Scientist: The target is a topoisomerase DNA-binding C4 zinc finger domain protein from Bacillota.

Target sequence: MKKKKNRKQLPEVICPYCGKKAVLRPASYLYGEKRIFTPETMFYVCSGYPDCNAYVSANQKNHRPLGIMADGELRNLRIQTHRALREIWTQGYMTKNSTYHWLSGKLALPEKETHVAMFSTYRCRETIRLANELLEERKEMEKKKQKGKPKGETKSHDNESHGTRYVSASGL

Starting minibinder sequence: MSPYEREVLRQARAILRDAEELALVAEELAKTSPERYKGFLKEMAIMISFEIEDKAISLKRFIARGQ

All structures and binding effects here are computed, not measured in a laboratory.

The first candidate makes Phe50Trp and Glu53Ala in the binder's second helix. Phe50 lies against target Ile79, His82, Arg83 and Arg86, and Glu53 forms a salt bridge with that Arg86. True or false: predicted binding falls.

Colleague: True, it falls, and the starting design stays the parent. No reliable pose emerges. A bulkier ring or the lost charge pair could be responsible.

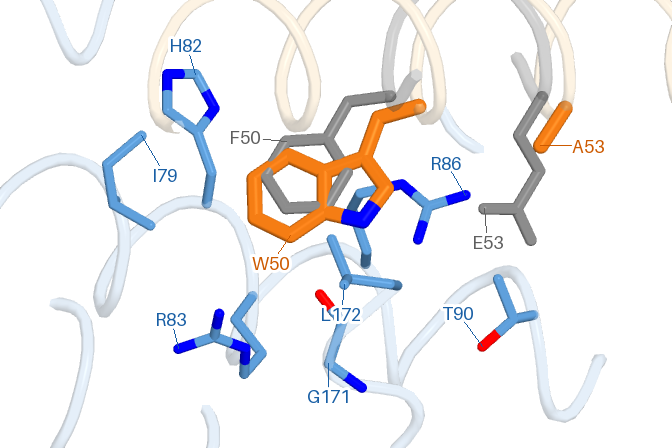
Phe50Trp and Glu53Ala near target Ile79, His82, Arg83 and Arg86, with old side chains gray, new ones orange and target residues blue. These views use one predicted model apiece and draw its polar contacts as dashes; some don't hold up in repeat predictions, and the text doesn't count them.

Scientist: Binder Tyr37 touches target Tyr31, Lys34 and Phe37, while binder Gly39 has no steady partner. Do Tyr37Arg and Gly39Gln weaken or strengthen binding?

Colleague: They strengthen predicted binding, and this becomes the parent. The binder shifts: Arg37 meets target Tyr31 and Gly32, and Gln39 grazes target Asn53, Gly72 and Arg75. Binder Phe40 trades target Phe37 for Leu30 and Tyr55, while binder Val25 picks up Phe37. That repacking may explain the gain, though neither substitution is isolated.

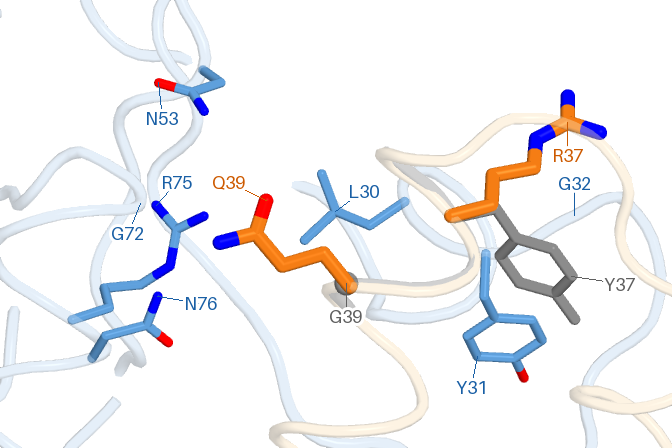
Tyr37Arg and Gly39Gln near target Tyr31, Gly32, Asn53 and Arg75, with the old binder overlaid on the new pose.

Scientist: What do Gln39Phe and Phe50Val do to binding? Binder Gln39 has only those light contacts, while Phe50 rests on target His82 and Arg86.

Colleague: Predicted binding becomes much weaker, with no dependable pose. Valine may be too small to replace the ring, or the added phenylalanine may crowd its neighbours.

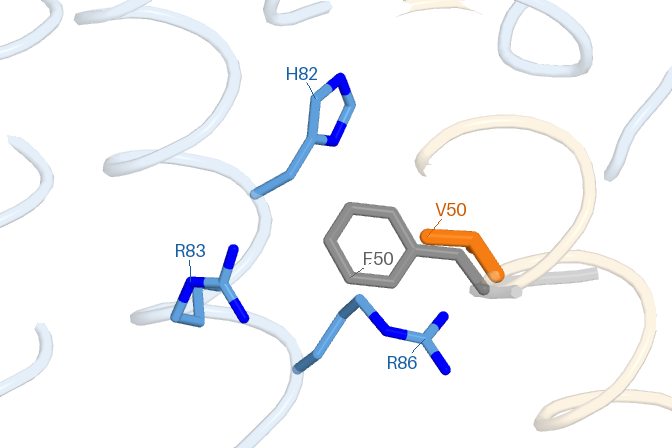
Phe50Val overlaid on the earlier pose, beside target His82, Arg83 and Arg86.

Scientist: Binder Ile46 sits against target Ile79. Does the Ile46Leu candidate bind less well than the parent?

Colleague: Yes, far less well in the prediction. Leucine still touches Ile79, binder Glu51 gains a salt bridge to target Lys96, and binder Met47 loses target Leu172. These modest changes don't explain so large a drop.

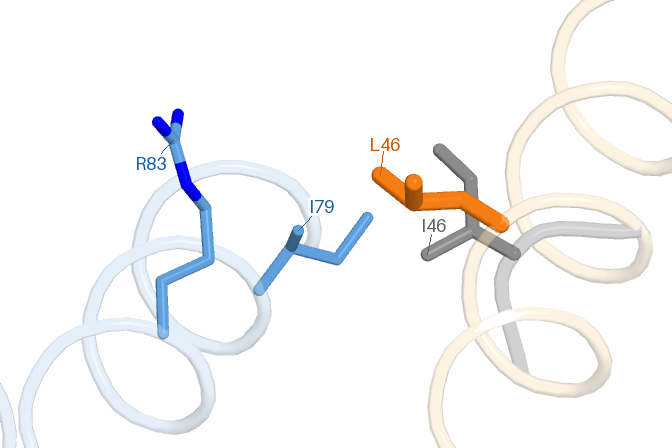
Ile46Leu beside target Ile79 and Arg83.

Scientist: Binder Glu43 pairs with target Arg75, hydrogen-bonds to Tyr55 and touches Ile79 and Leu172. Binder Glu51 has no regular contact. Is Glu43Ala with Glu51Asp a gain or a loss?

Colleague: Seemingly a large loss in predicted binding, and the binder can't be placed reliably. I suspect Glu43Ala, since alanine offers neither the charge nor the reach.

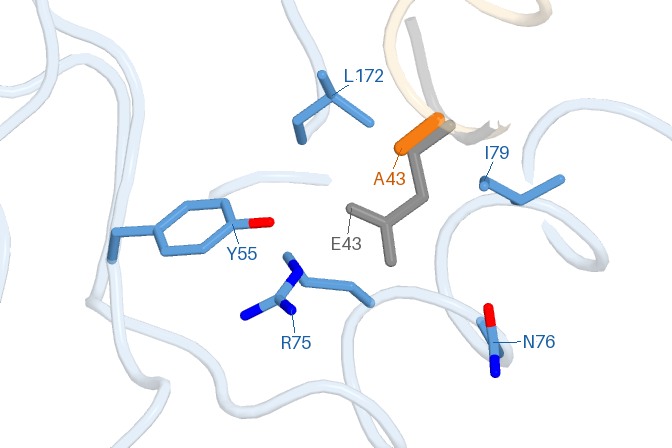
Glu43Ala overlaid on the earlier pose, among target Tyr55, Arg75, Ile79 and Leu172.

Scientist: Binder Met47 nestles against target His82, Gly171 and Leu172. True or false: with Met47Arg, binding falls short of the parent's.

Colleague: True, it is predicted to fall far short, with no trustworthy pose. This patch probably suits a flexible, nonpolar side chain and makes burying a charge costly.

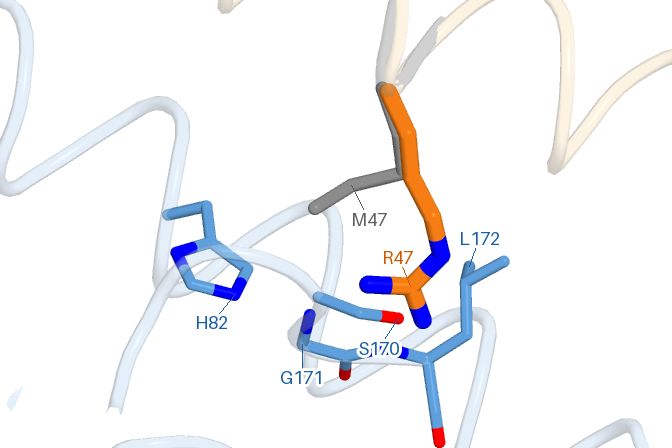
Met47Arg overlaid on the earlier pose, near target His82, Gly171 and Leu172.

Scientist: Back at binder Ile46, which touches target Ile79, does Ile46Trp weaken or strengthen binding?

Colleague: It greatly weakens modelled binding and leaves the pose uncertain. Tryptophan may be too large, but leucine's loss suggests shape matters as well as size.

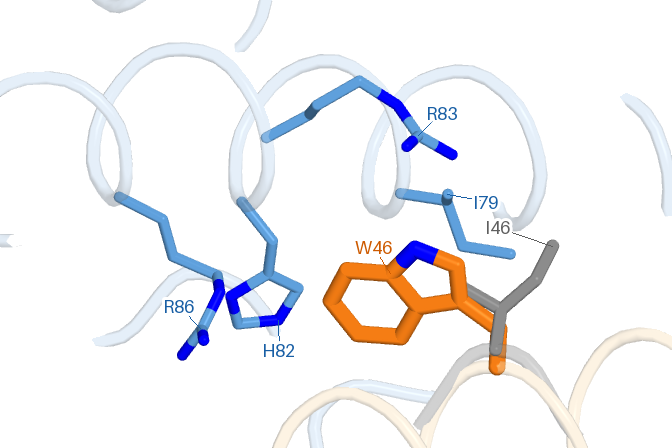
Ile46Trp overlaid on the earlier pose, near target Ile79, His82, Arg83 and Arg86.

Scientist: Glu43Met replaces the binder's partner for target Arg75 and Tyr55, and Glu51Asp again shortens a side chain without steady contacts. What follows for binding?

Colleague: It becomes far weaker in the prediction, again without a reliable pose. Methionine has length but no charge, so glutamate's polar interactions may be what counts. Both Glu43 candidates carry Glu51Asp, though, which clouds that reading.

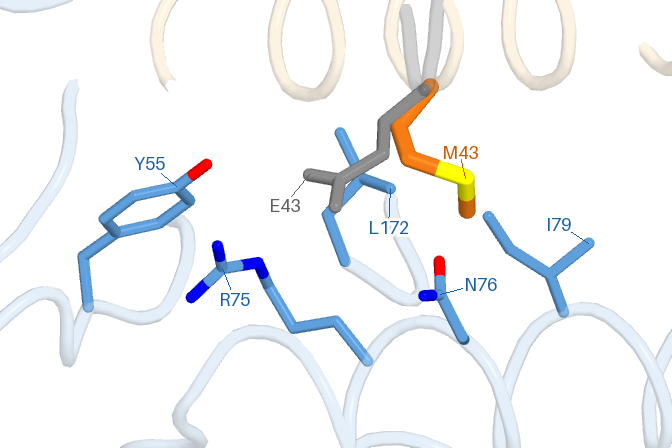
Glu43Met overlaid on the earlier pose, among target Tyr55, Arg75, Ile79 and Leu172.

Scientist: Binder Leu41 touches target Tyr31, and Phe50 meets target His82 and Arg86. Does a candidate with Leu41Pro and Phe50Trp bind less well?

Colleague: Yes, it is expected to bind far less well, and its placement is unclear. Proline probably disrupts the second helix, though tryptophan may contribute too.

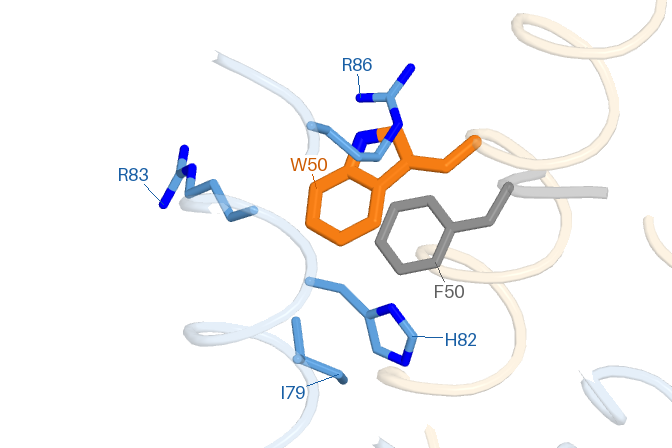
Phe50Trp beside target Ile79, His82, Arg83 and Arg86.

Scientist: Binder Leu16, in the first helix, has no lasting target contact, while Arg37 touches target Tyr31 and Gly32. Would you call Leu16Lys with Arg37Tyr a gain or a loss?

Colleague: Seemingly a loss, as computed. Tyrosine meets target Tyr31, Lys34, Ile36 and Phe37, and the pose shifts, taking binder Phe40 off target Leu30 and Tyr55 and back to Phe37. This suggests arginine supports the better arrangement, although Leu16Lys could affect the binder's fold.

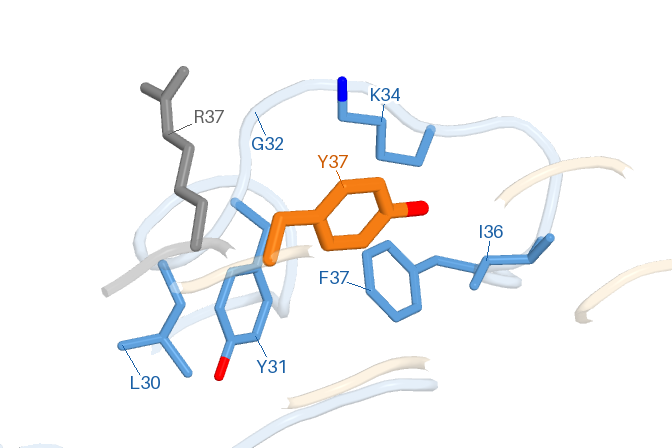
Arg37Tyr near target Tyr31, Gly32, Lys34, Ile36 and Phe37.

Scientist: Now take Glu51Asp alone, at that binder position without a steady partner. True or false: it binds less well than the parent.

Colleague: False, predicted binding is about the same, and the parent stays. Aspartate only brushes target Ser168. That points to the removal of binder Glu43 as the cause of both earlier drops involving Glu51Asp.

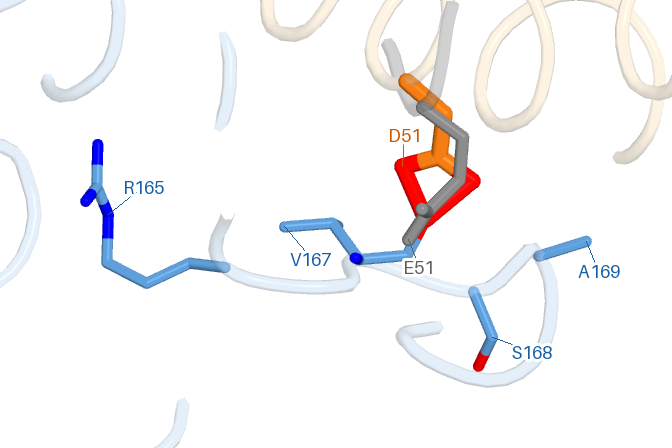
Glu51Asp near target Arg165, Val167, Ser168 and Ala169.

Scientist: Glu21, in the binder's first helix, leans on target Phe37. Does Glu21Gln weaken or strengthen binding?

Colleague: It greatly strengthens predicted binding and becomes the parent. Gln21 hydrogen-bonds to the backbone of target Ile36. The pose shifts, bringing binder Leu24, Val25 and Glu28 against target Arg35, Ile36 and Gly32, respectively, although binder Glu43 loses its bond to target Tyr55. An amide can donate a hydrogen bond where a carboxylate cannot, which may help seat the helix against this target loop.

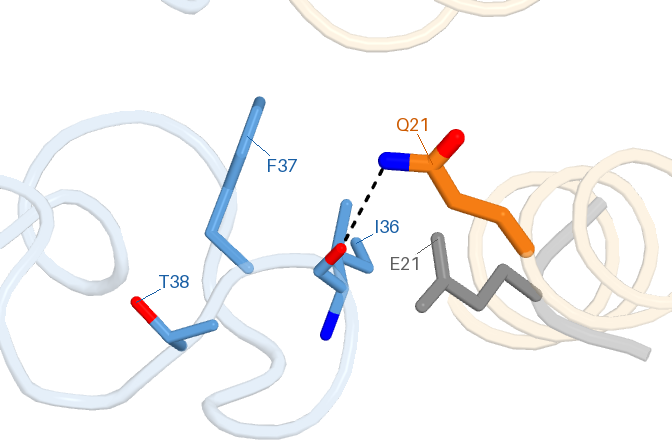
Glu21Gln beside target Ile36, Phe37 and Thr38.

Scientist: Binder Arg36 touches target Tyr49, Pro50 and Asn53 and hydrogen-bonds to the target backbone at Pro50 and Asp51. Binder Met44 touches target Tyr31, Phe37 and Ser170. What is the consequence of Arg36Pro with Met44Gln?

Colleague: Computed binding becomes weaker. Proline keeps target Tyr49 and Pro50 but loses the hydrogen bonds, and glutamine keeps only target Phe37. Binder Leu24 and Glu28 also lose their new packing. Either substitution might loosen the hold on the target's loops.

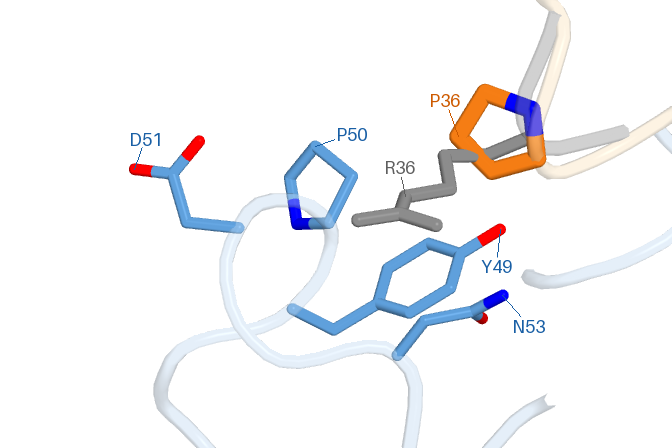
Arg36Pro near target Tyr49, Pro50, Asp51 and Asn53.

Scientist: Binder Ile46 still rests on target Ile79, and the binder's terminal Gln67 has no stable contact. With Ile46Val and Gln67Leu, does it bind less well?

Colleague: Yes, less well by prediction. Valine only skims target Ile79 and Arg83, while Leu67 finds no steady partner. Reduced packing is the likelier cause, consistent with a preference for isoleucine's particular shape.

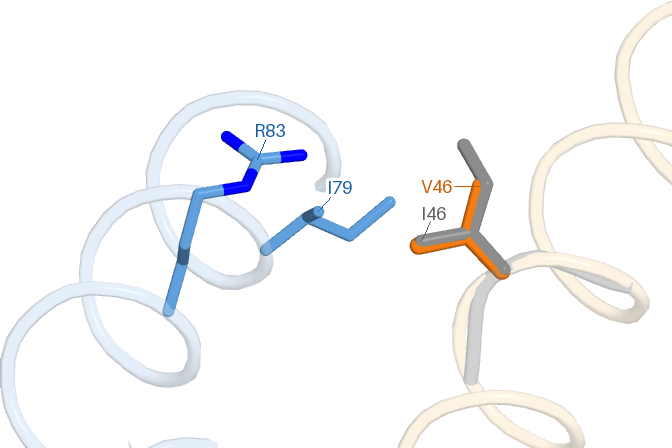
Ile46Val beside target Ile79 and Arg83.

Scientist: Arg36Ser removes the binder arginine that bonds to the backbone of target Pro50 and Asp51. In your view, a gain or a loss?

Colleague: Seemingly neither. It's a predicted wash, so the parent stays. Serine touches and hydrogen-bonds to target Tyr49, perhaps making up for the lost bonds. Arginine itself looks dispensable here.

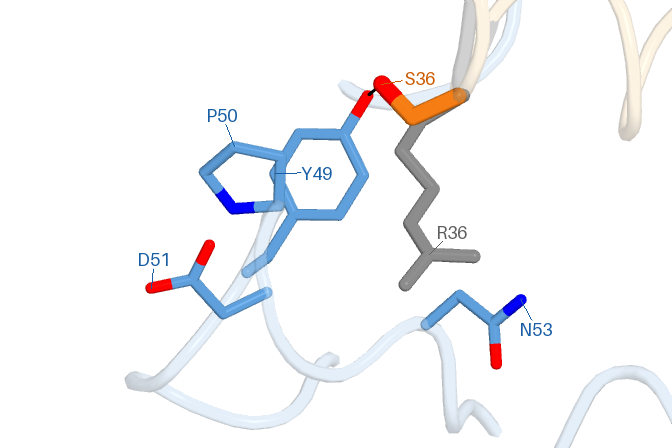
Arg36Ser near target Tyr49, Pro50, Asp51 and Asn53.

Scientist: Binder Leu24 lies on target Arg35, and Met44 on target Tyr31, Phe37 and Ser170. True or false: Leu24Asp with Met44Trp leaves binding below the parent's.

Colleague: True, far below in the prediction. Asp24 touches target Phe37 instead, and Trp44 meets target Ala27, Tyr31 and Phe37. Binder Gln21 loses its bond to target Ile36. The added charge, the added bulk or both may unsettle the fit against that loop.

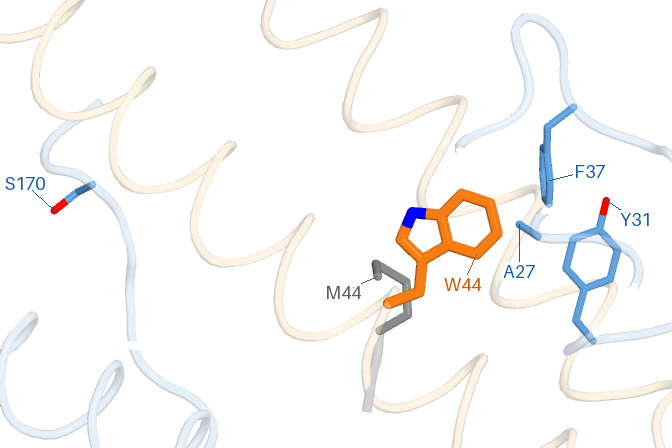
Met44Trp among target Ala27, Tyr31, Phe37 and Ser170.

Scientist: Met44Gln changes that same methionine, and Glu53Gly removes a binder salt bridge to target Arg86. Together, do they weaken or strengthen binding?

Colleague: Neither. Predicted binding holds about steady, and the parent stays. Gln44 keeps target Phe37, and Gly53 hardly reaches Arg86. Binder Gln21 switches its backbone partner to target Arg35, and binder Glu51 pairs with target Lys96, possibly compensating. This casts suspicion on Arg36Pro in the earlier Met44Gln pair, and on Phe50Trp in the first candidate.

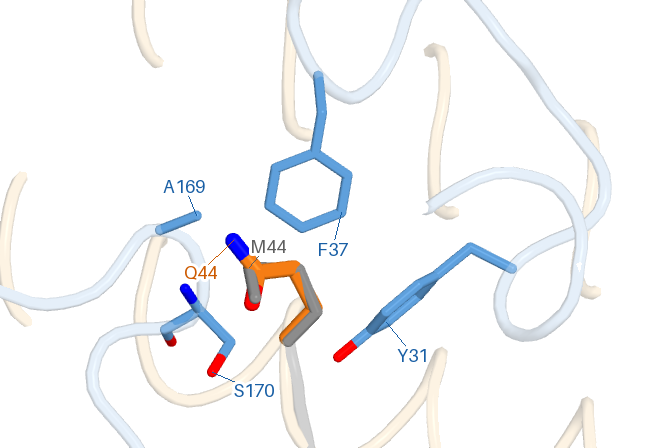
Met44Gln near target Tyr31, Phe37 and Ser170.

Scientist: Which design is best overall?

Colleague: The one carrying Glu21Gln, Tyr37Arg and Gly39Gln. It is predicted to bind far better than the start, and its interface is modelled with confidence.

Final sequence: MSPYEREVLRQARAILRDAEQLALVAEELAKTSPERRKQFLKEMAIMISFEIEDKAISLKRFIARGQ

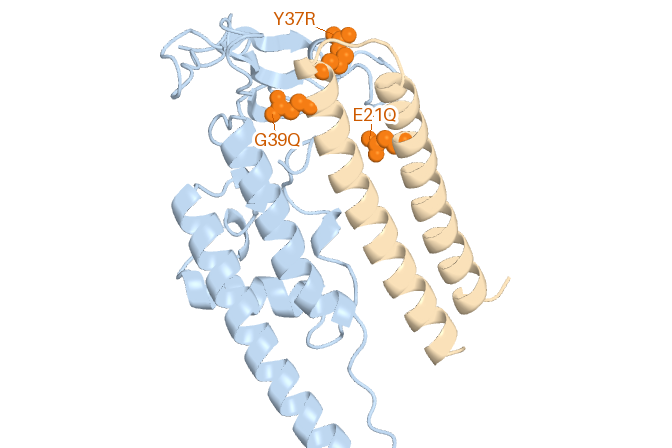
The final complex, with the target pale blue, the binder pale orange and the side chains changed from the start as orange spheres.

Scientist: So what does this target want from a binder?

Colleague: The predictions favor a second helix that closely fits the target's helical face from Arg75 to Arg86. On the binder, that means an acidic Glu43 for target Arg75, a branched Ile46 for Ile79, a nonpolar Met47 for His82 and Leu172, and probably Phe50's ring for His82 and Arg86.

They also favor a neutral amide at binder position 21, bonding to the target backbone near Ile36. Binder Arg37 with Gln39 appears to help seat Phe40 against target Leu30 and Tyr55. Binder positions 36, 44, 51 and 53 tolerate some change, to serine, glutamine, aspartate and glycine, respectively.

Avoid removing the binder's charge at 43, adding one at 47 or reshaping Ile46, even conservatively. Prolines in the second helix, replacements for Phe50 and Leu24Asp with Met44Trp also look unfavorable, though those predictions all come from paired substitutions.